The target is a TY-Chap central domain-containing protein from unclassified Ignavibacteriota, possibly just one domain of it: MNNKLIDTNERLKAFFEANFKEDTYFDEESFIINKGSTQVLVKAENITDDHVVIDLISHVVKNANVDDKLKNFLLRANSELKFGAFGLLFDDTITFQHSILANDFSEVDLKSSINAVASVADYYDDIIVEKAGGKRALDDLNDDA

The starting design is a 63-residue helical minibinder: SETVRRVIEIGQALARGYLAAKAAGDEATAKFIKRKTERLLTLFAFLIKGNPEAREIRRILKQ

The site is largely a face of β-strands, where the target's Ile32, Leu41, Ile57 and Leu89 offer hydrophobic surface, bordered by loops carrying Phe90 and several acidic residues. The binder lays its second helix across the strands, while its first helix rests against that phenylalanine. All structures and outcomes here are computed rather than measured, so every verdict on binding is a prediction from a modeled interface.

The first round makes F44K and L47F, and the pair ranks far lower than the start. In the starting design, the binder's Phe44 lies against the target's Leu89, Phe90 and Asp91, and its Leu47 against Leu141. The mutant has no reliable pose to inspect, but putting a charge on that largely hydrophobic patch is a plausible cause.

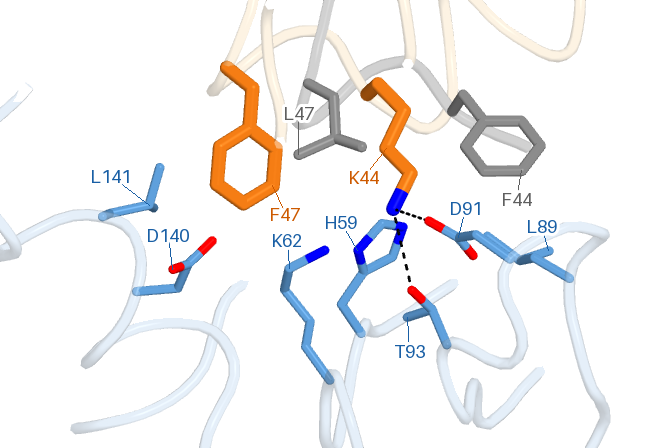
F44K and L47F near the target's Leu89, Asp91 and Leu141, with old side chains gray, new ones orange and target residues blue. Each close-up shows one of several predicted models, with close polar atoms joined by dashes; the text follows the consensus of the predictions, so the two can differ.

Next comes A45W, which is computed to be favorable. The alanine in the binder's second helix reached only the target's Leu41. Tryptophan keeps that contact, spreads over Asp27, Glu28, Ser30 and Ile32, and hydrogen-bonds to the backbone of Asp27 and Glu28, apparently filling unused room. The binder's Lys49 and Arg55 also gain salt bridges to those two acids. This design becomes the current lead.

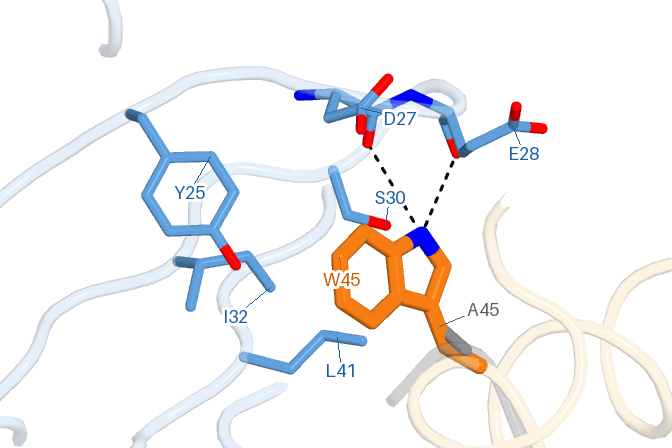
A45W with the target's Asp27, Glu28, Ile32 and Leu41.

K31R with K49Q is inferior by the score. Arginine at binder position 31 preserves the salt bridge to the target's Asp49, whereas glutamine at binder position 49 gives up the one to Asp27 and only grazes the surface. That lost pairing seems the likelier cost, though the mutations are not separated.

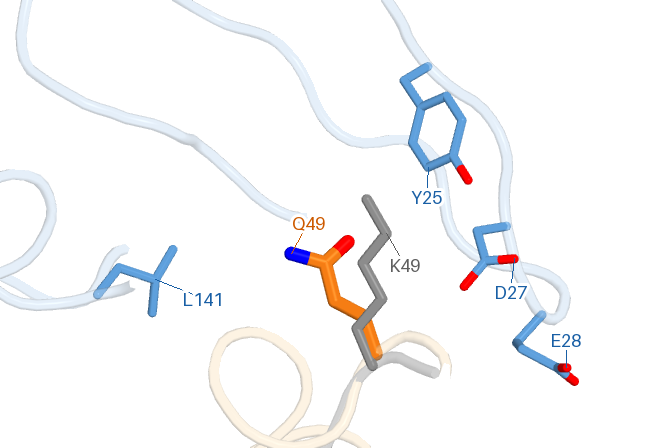
K49Q beside the target's Tyr25 and Asp27.

The calculation strongly disfavors the following pair, E38K and L43M. In the current lead, the binder's Glu38 hardly meets the target, but its Leu43 sits on the target's Leu89 and makes a backbone hydrogen bond to His59. A flexible methionine may fit there less well, although without a trustworthy pose either mutation could be responsible.

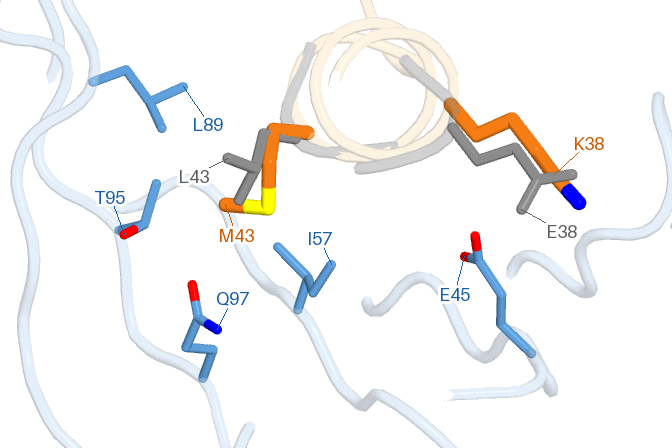
L43M and E38K near the target's Glu45, Ile57 and Leu89.

F46W together with K62R ranks higher. The binder's Phe46 was already nestled among the target's Ile32, Gln39, Leu41, His59 and Leu141. Tryptophan trades Ile32 and Leu141 for Ile57 and adds a hydrogen bond to Gln39, so its ring NH seems well suited to this partly polar pocket. The binder's new Arg62 simply keeps the lysine's salt bridge to Glu29. Both mutations enter the current lead.

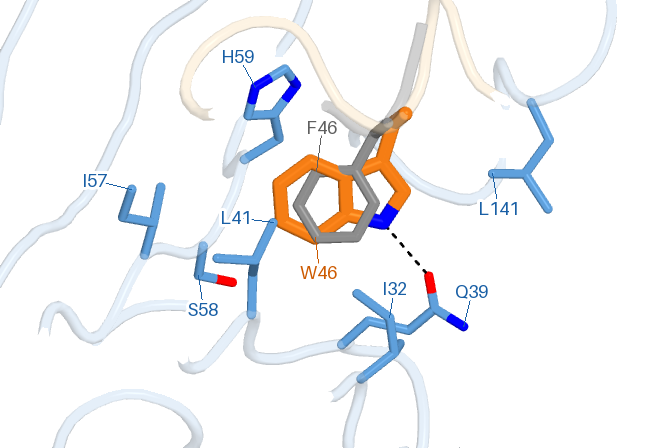
F46W among the target's Gln39, Leu41, Ile57 and His59.

Combining L43F and R55A is computed to be unfavorable. The binder's Phe43 retains the leucine's contacts and also reaches the target's Ile57 and Gln97, but the binder's Arg39 loses its hydrogen bond to Gln97. In the third helix, alanine removes Arg55's salt bridge to the target's Glu28. The added packing apparently fails to offset these losses.

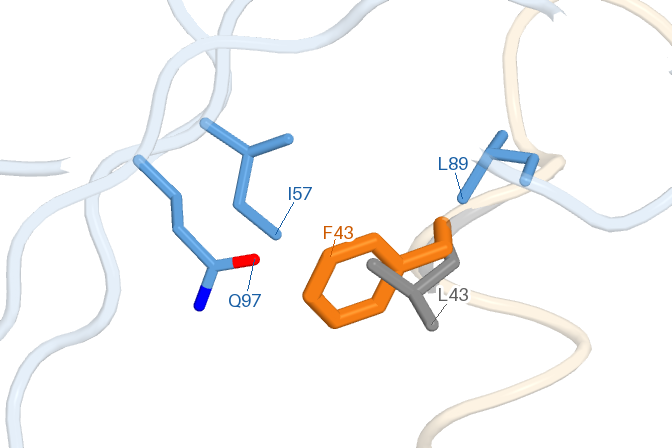
L43F with the target's Ile57, Leu89 and Gln97.

With V7A and K49E, the design is far inferior by the score. No dependable pose emerges, so the explanation rests on the old contacts. Shortening the binder's Val7 would weaken its packing on the target's Phe90, and replacing its Lys49 with glutamate would turn attraction to Asp27 into repulsion.

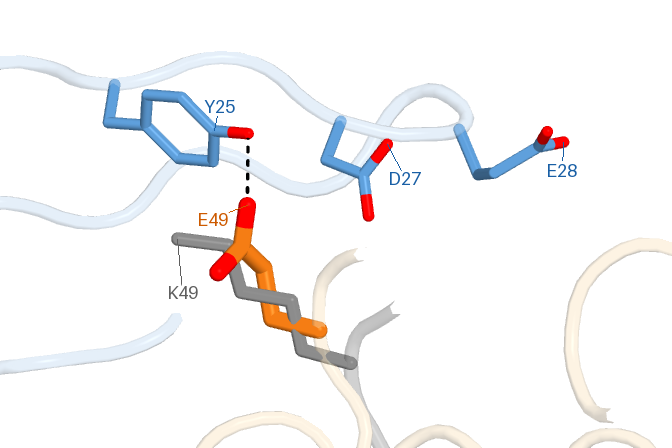
K49E near the target's Tyr25, Asp27 and Glu28.

W46Y plus L47Q ranks lower. Tyrosine abandons the tryptophan's pocket for the target's Lys62 and Leu138, hydrogen-bonding to Asp143, while the binder's Gln47 hydrogen-bonds to Asp91 and Thr93. The binder's Trp45 also loses its hold on Tyr25 and Asp27. The new polar contacts look like a poor exchange for the way both tryptophans were seated.

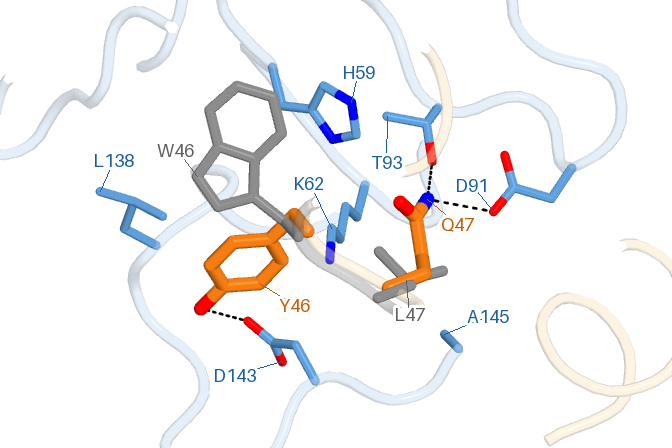
W46Y and L47Q near the target's Lys62, Asp91, Thr93 and Asp143.

The next round brings I10L and L47D, a combination favored by the calculation. The binder's Leu47 had been only brushing the target, and aspartate there forms a salt bridge with the target's Lys62, despite lying close to the like-charged Asp91. In the first helix, Leu10 loses the isoleucine's contact with the target's Phe90. The salt bridge is the more obvious gain, but neither mutation is tested alone, and both are carried forward.

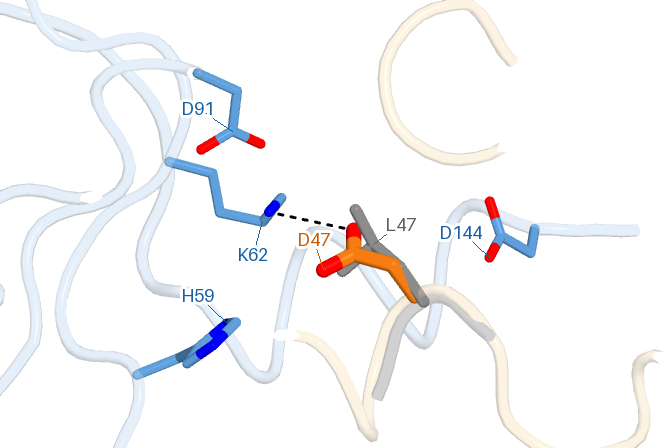
L47D with the target's Lys62 and Asp91.

W45A with W46L is computed to be very unfavorable. The binder's Ala45 touches only the target's Leu41, giving up Tyr25, Asp27 and Ile32. Its Leu46 stays in the pocket but cannot hydrogen-bond to Gln39 and no longer reaches Ile57 or Leu141. Removing both large rings presumably leaves the heart of the interface underfilled.

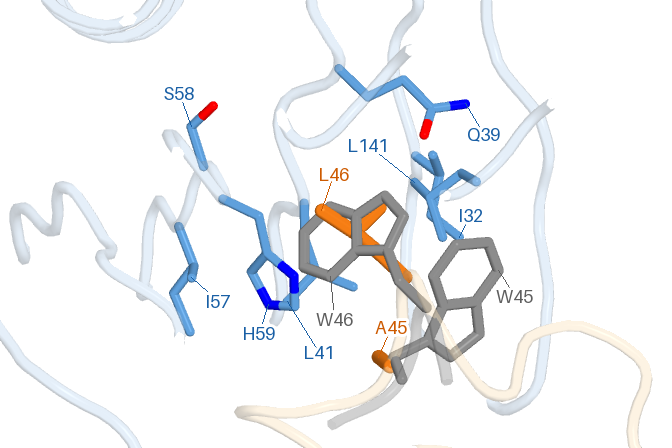
W46L and W45A among the target's Ile32, Gln39, Leu41 and Ile57.

K31E alone ranks about level with the current lead and is not kept. The binder loses a salt bridge to the target's Asp49, and the glutamate finds no steady partner. That pairing seems to contribute little, perhaps because it is exposed to water.

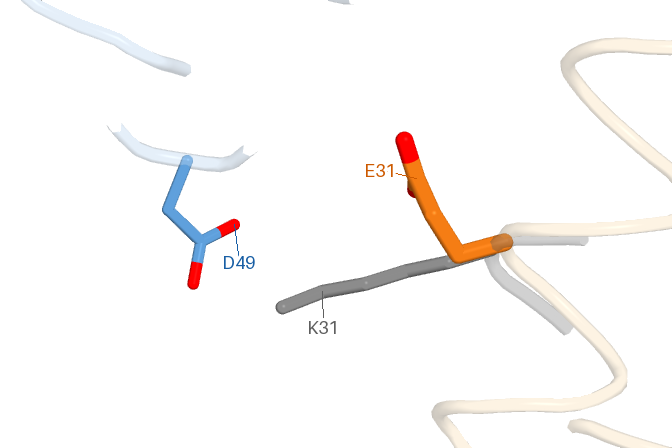
K31E and the target's Asp49.

F44R paired with R62L is disfavored by the calculation. The binder's Arg44 still lies on the target's Leu89 and Phe90 and gains a salt bridge to Asp91, but it brings positive charge close to the target's Lys62. The binder's Arg62 had only a glancing contact with Glu29 to lose. An aromatic ring probably suits position 44 better than a charged chain.

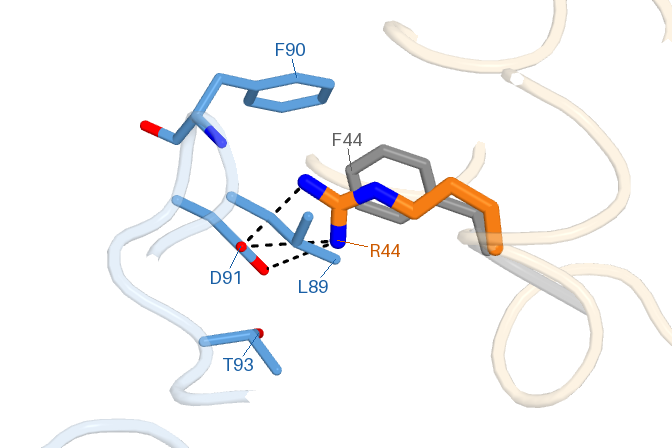
F44R against the target's Leu89, Phe90 and Asp91.

The design carrying K31R and W46L ranks lower. The binder's Arg31 maintains the salt bridge to the target's Asp49, while its Leu46 picks up Ile32 but loses Gln39, Ile57 and Leu141. Since position 31 tolerated even a charge reversal, the smaller side chain in the pocket is the likelier cause.

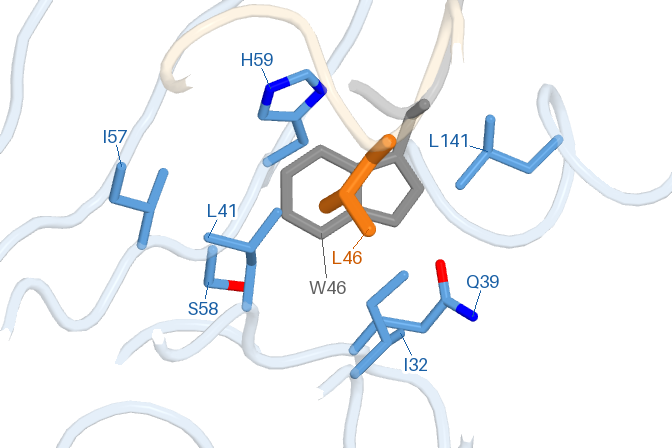
W46L with the target's Ile32, Gln39, Leu41 and His59.

W45R and R58N together are inferior by the score. The binder's Arg45 forms a salt bridge with the target's Asp27 and keeps Leu41, but leaves Tyr25 and Ile32 uncovered. In the third helix, Asn58 reduces a salt bridge with the target's Glu28 to a hydrogen bond, and Arg55 loses its own bridge to that acid. Both lost packing and weaker charge pairing may contribute.

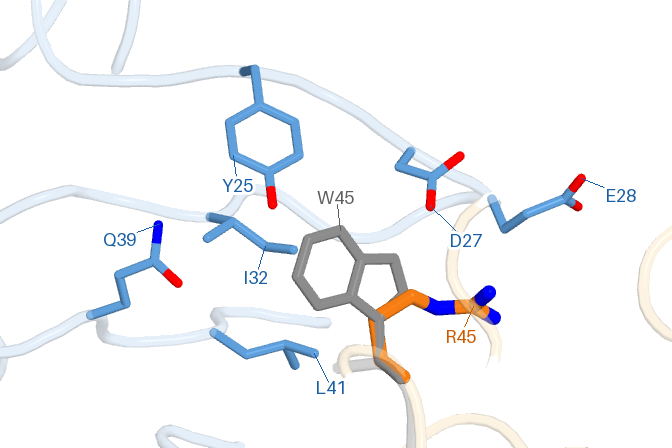
W45R near the target's Tyr25, Asp27, Ile32 and Leu41.

R35K leaves the ranking essentially unchanged, so the current lead stands. The binder's arginine lay against the target's Thr48 and paired with Asp49, whereas lysine hydrogen-bonds to the backbone of Asn46 and Ile47. The two arrangements appear interchangeable.

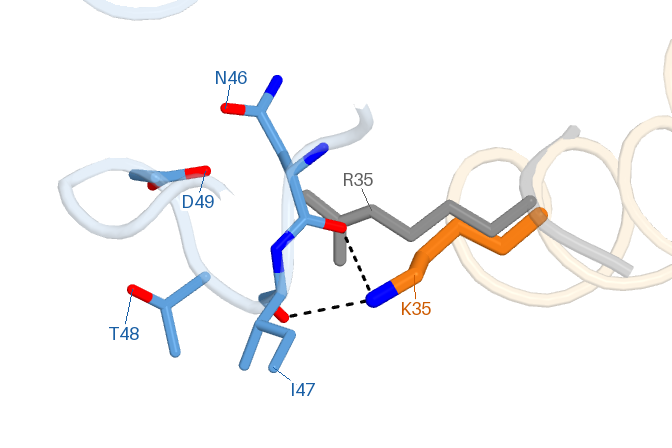
R35K beside the target's Asn46, Ile47, Thr48 and Asp49.

R39Q is computed to be roughly neutral and is not adopted. The binder gives up a salt bridge to the target's Asp55 and a hydrogen bond to Gln97, leaving only a faint contact with Glu45. The contacts do not explain why this costs so little.

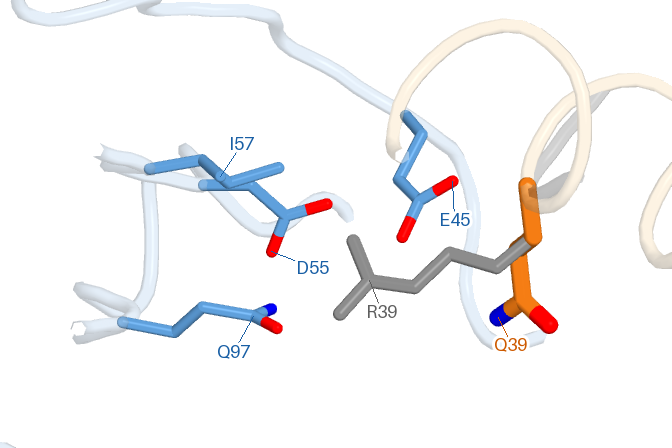
R39Q near the target's Glu45, Asp55 and Gln97.

The pairing of W46L with R62N ranks far lower. The binder's Leu46 again lacks the hydrogen bond to the target's Gln39 and the packing on Ile57 and Leu141, and the neighboring Trp45 slips off Tyr25. The binder's Asn62 makes no lasting contact, but the arginine made little, so the size of the drop is not fully explained.

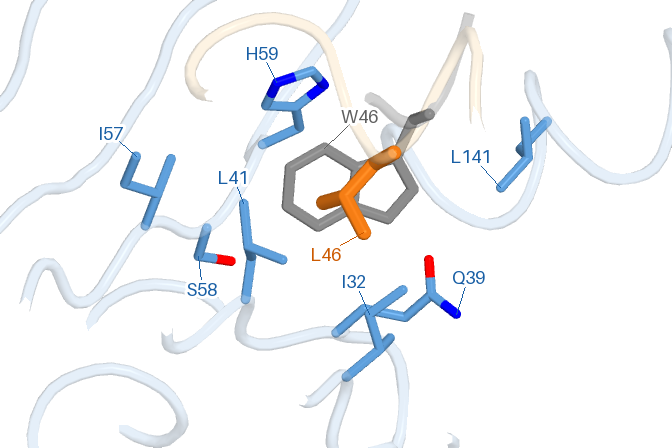
W46L amid the target's Gln39, Leu41, Ile57 and Leu141.

The calculation disfavors R35T with L40A. The binder's Thr35 loses the target's Thr48 and Asp49 without finding the backbone contacts that lysine made, and its Ala40 loses a slight touch on Phe90. Position 35 may need a long side chain, or the leucine may help support the binder's own fold.

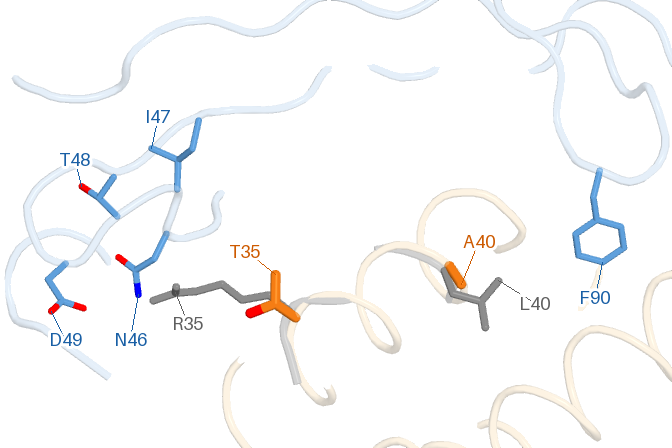
R35T and L40A near the target's Thr48, Asp49 and Phe90.

The best design overall carries I10L, A45W, F46W, L47D and K62R, and it ranks far higher than the start, with a confidently predicted interface: SETVRRVIELGQALARGYLAAKAAGDEATAKFIKRKTERLLTLFWWDIKGNPEAREIRRILRQ

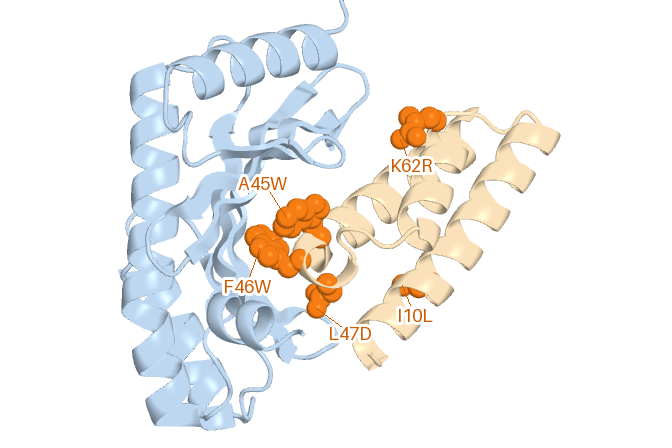
The final complex, with the target pale blue, the binder pale orange and the side chains that differ from the start as orange spheres.

For this target, the predictions favor a second helix anchored by two adjacent tryptophans. The one at binder position 45 covers the target's Tyr25, Asp27, Ile32 and Leu41, and the one at 46 fills the pocket by Ile57 and His59 while hydrogen-bonding to Gln39. Beside them, the best design keeps Leu43 and Phe44 on the target's Leu89 and Phe90 patch, supported by Val7 from the first helix.

Around that core, the favored designs match the local charge, with aspartate at binder position 47 facing the target's Lys62 and arginines at 55 and 58 facing Glu28. The salt bridges from binder positions 31, 35 and 39 each appear dispensable. The changes to avoid, though all come from paired mutations, are shrinking either tryptophan, putting positive charge at 44 or 45, and placing an acid at 49, next to the target's Asp27.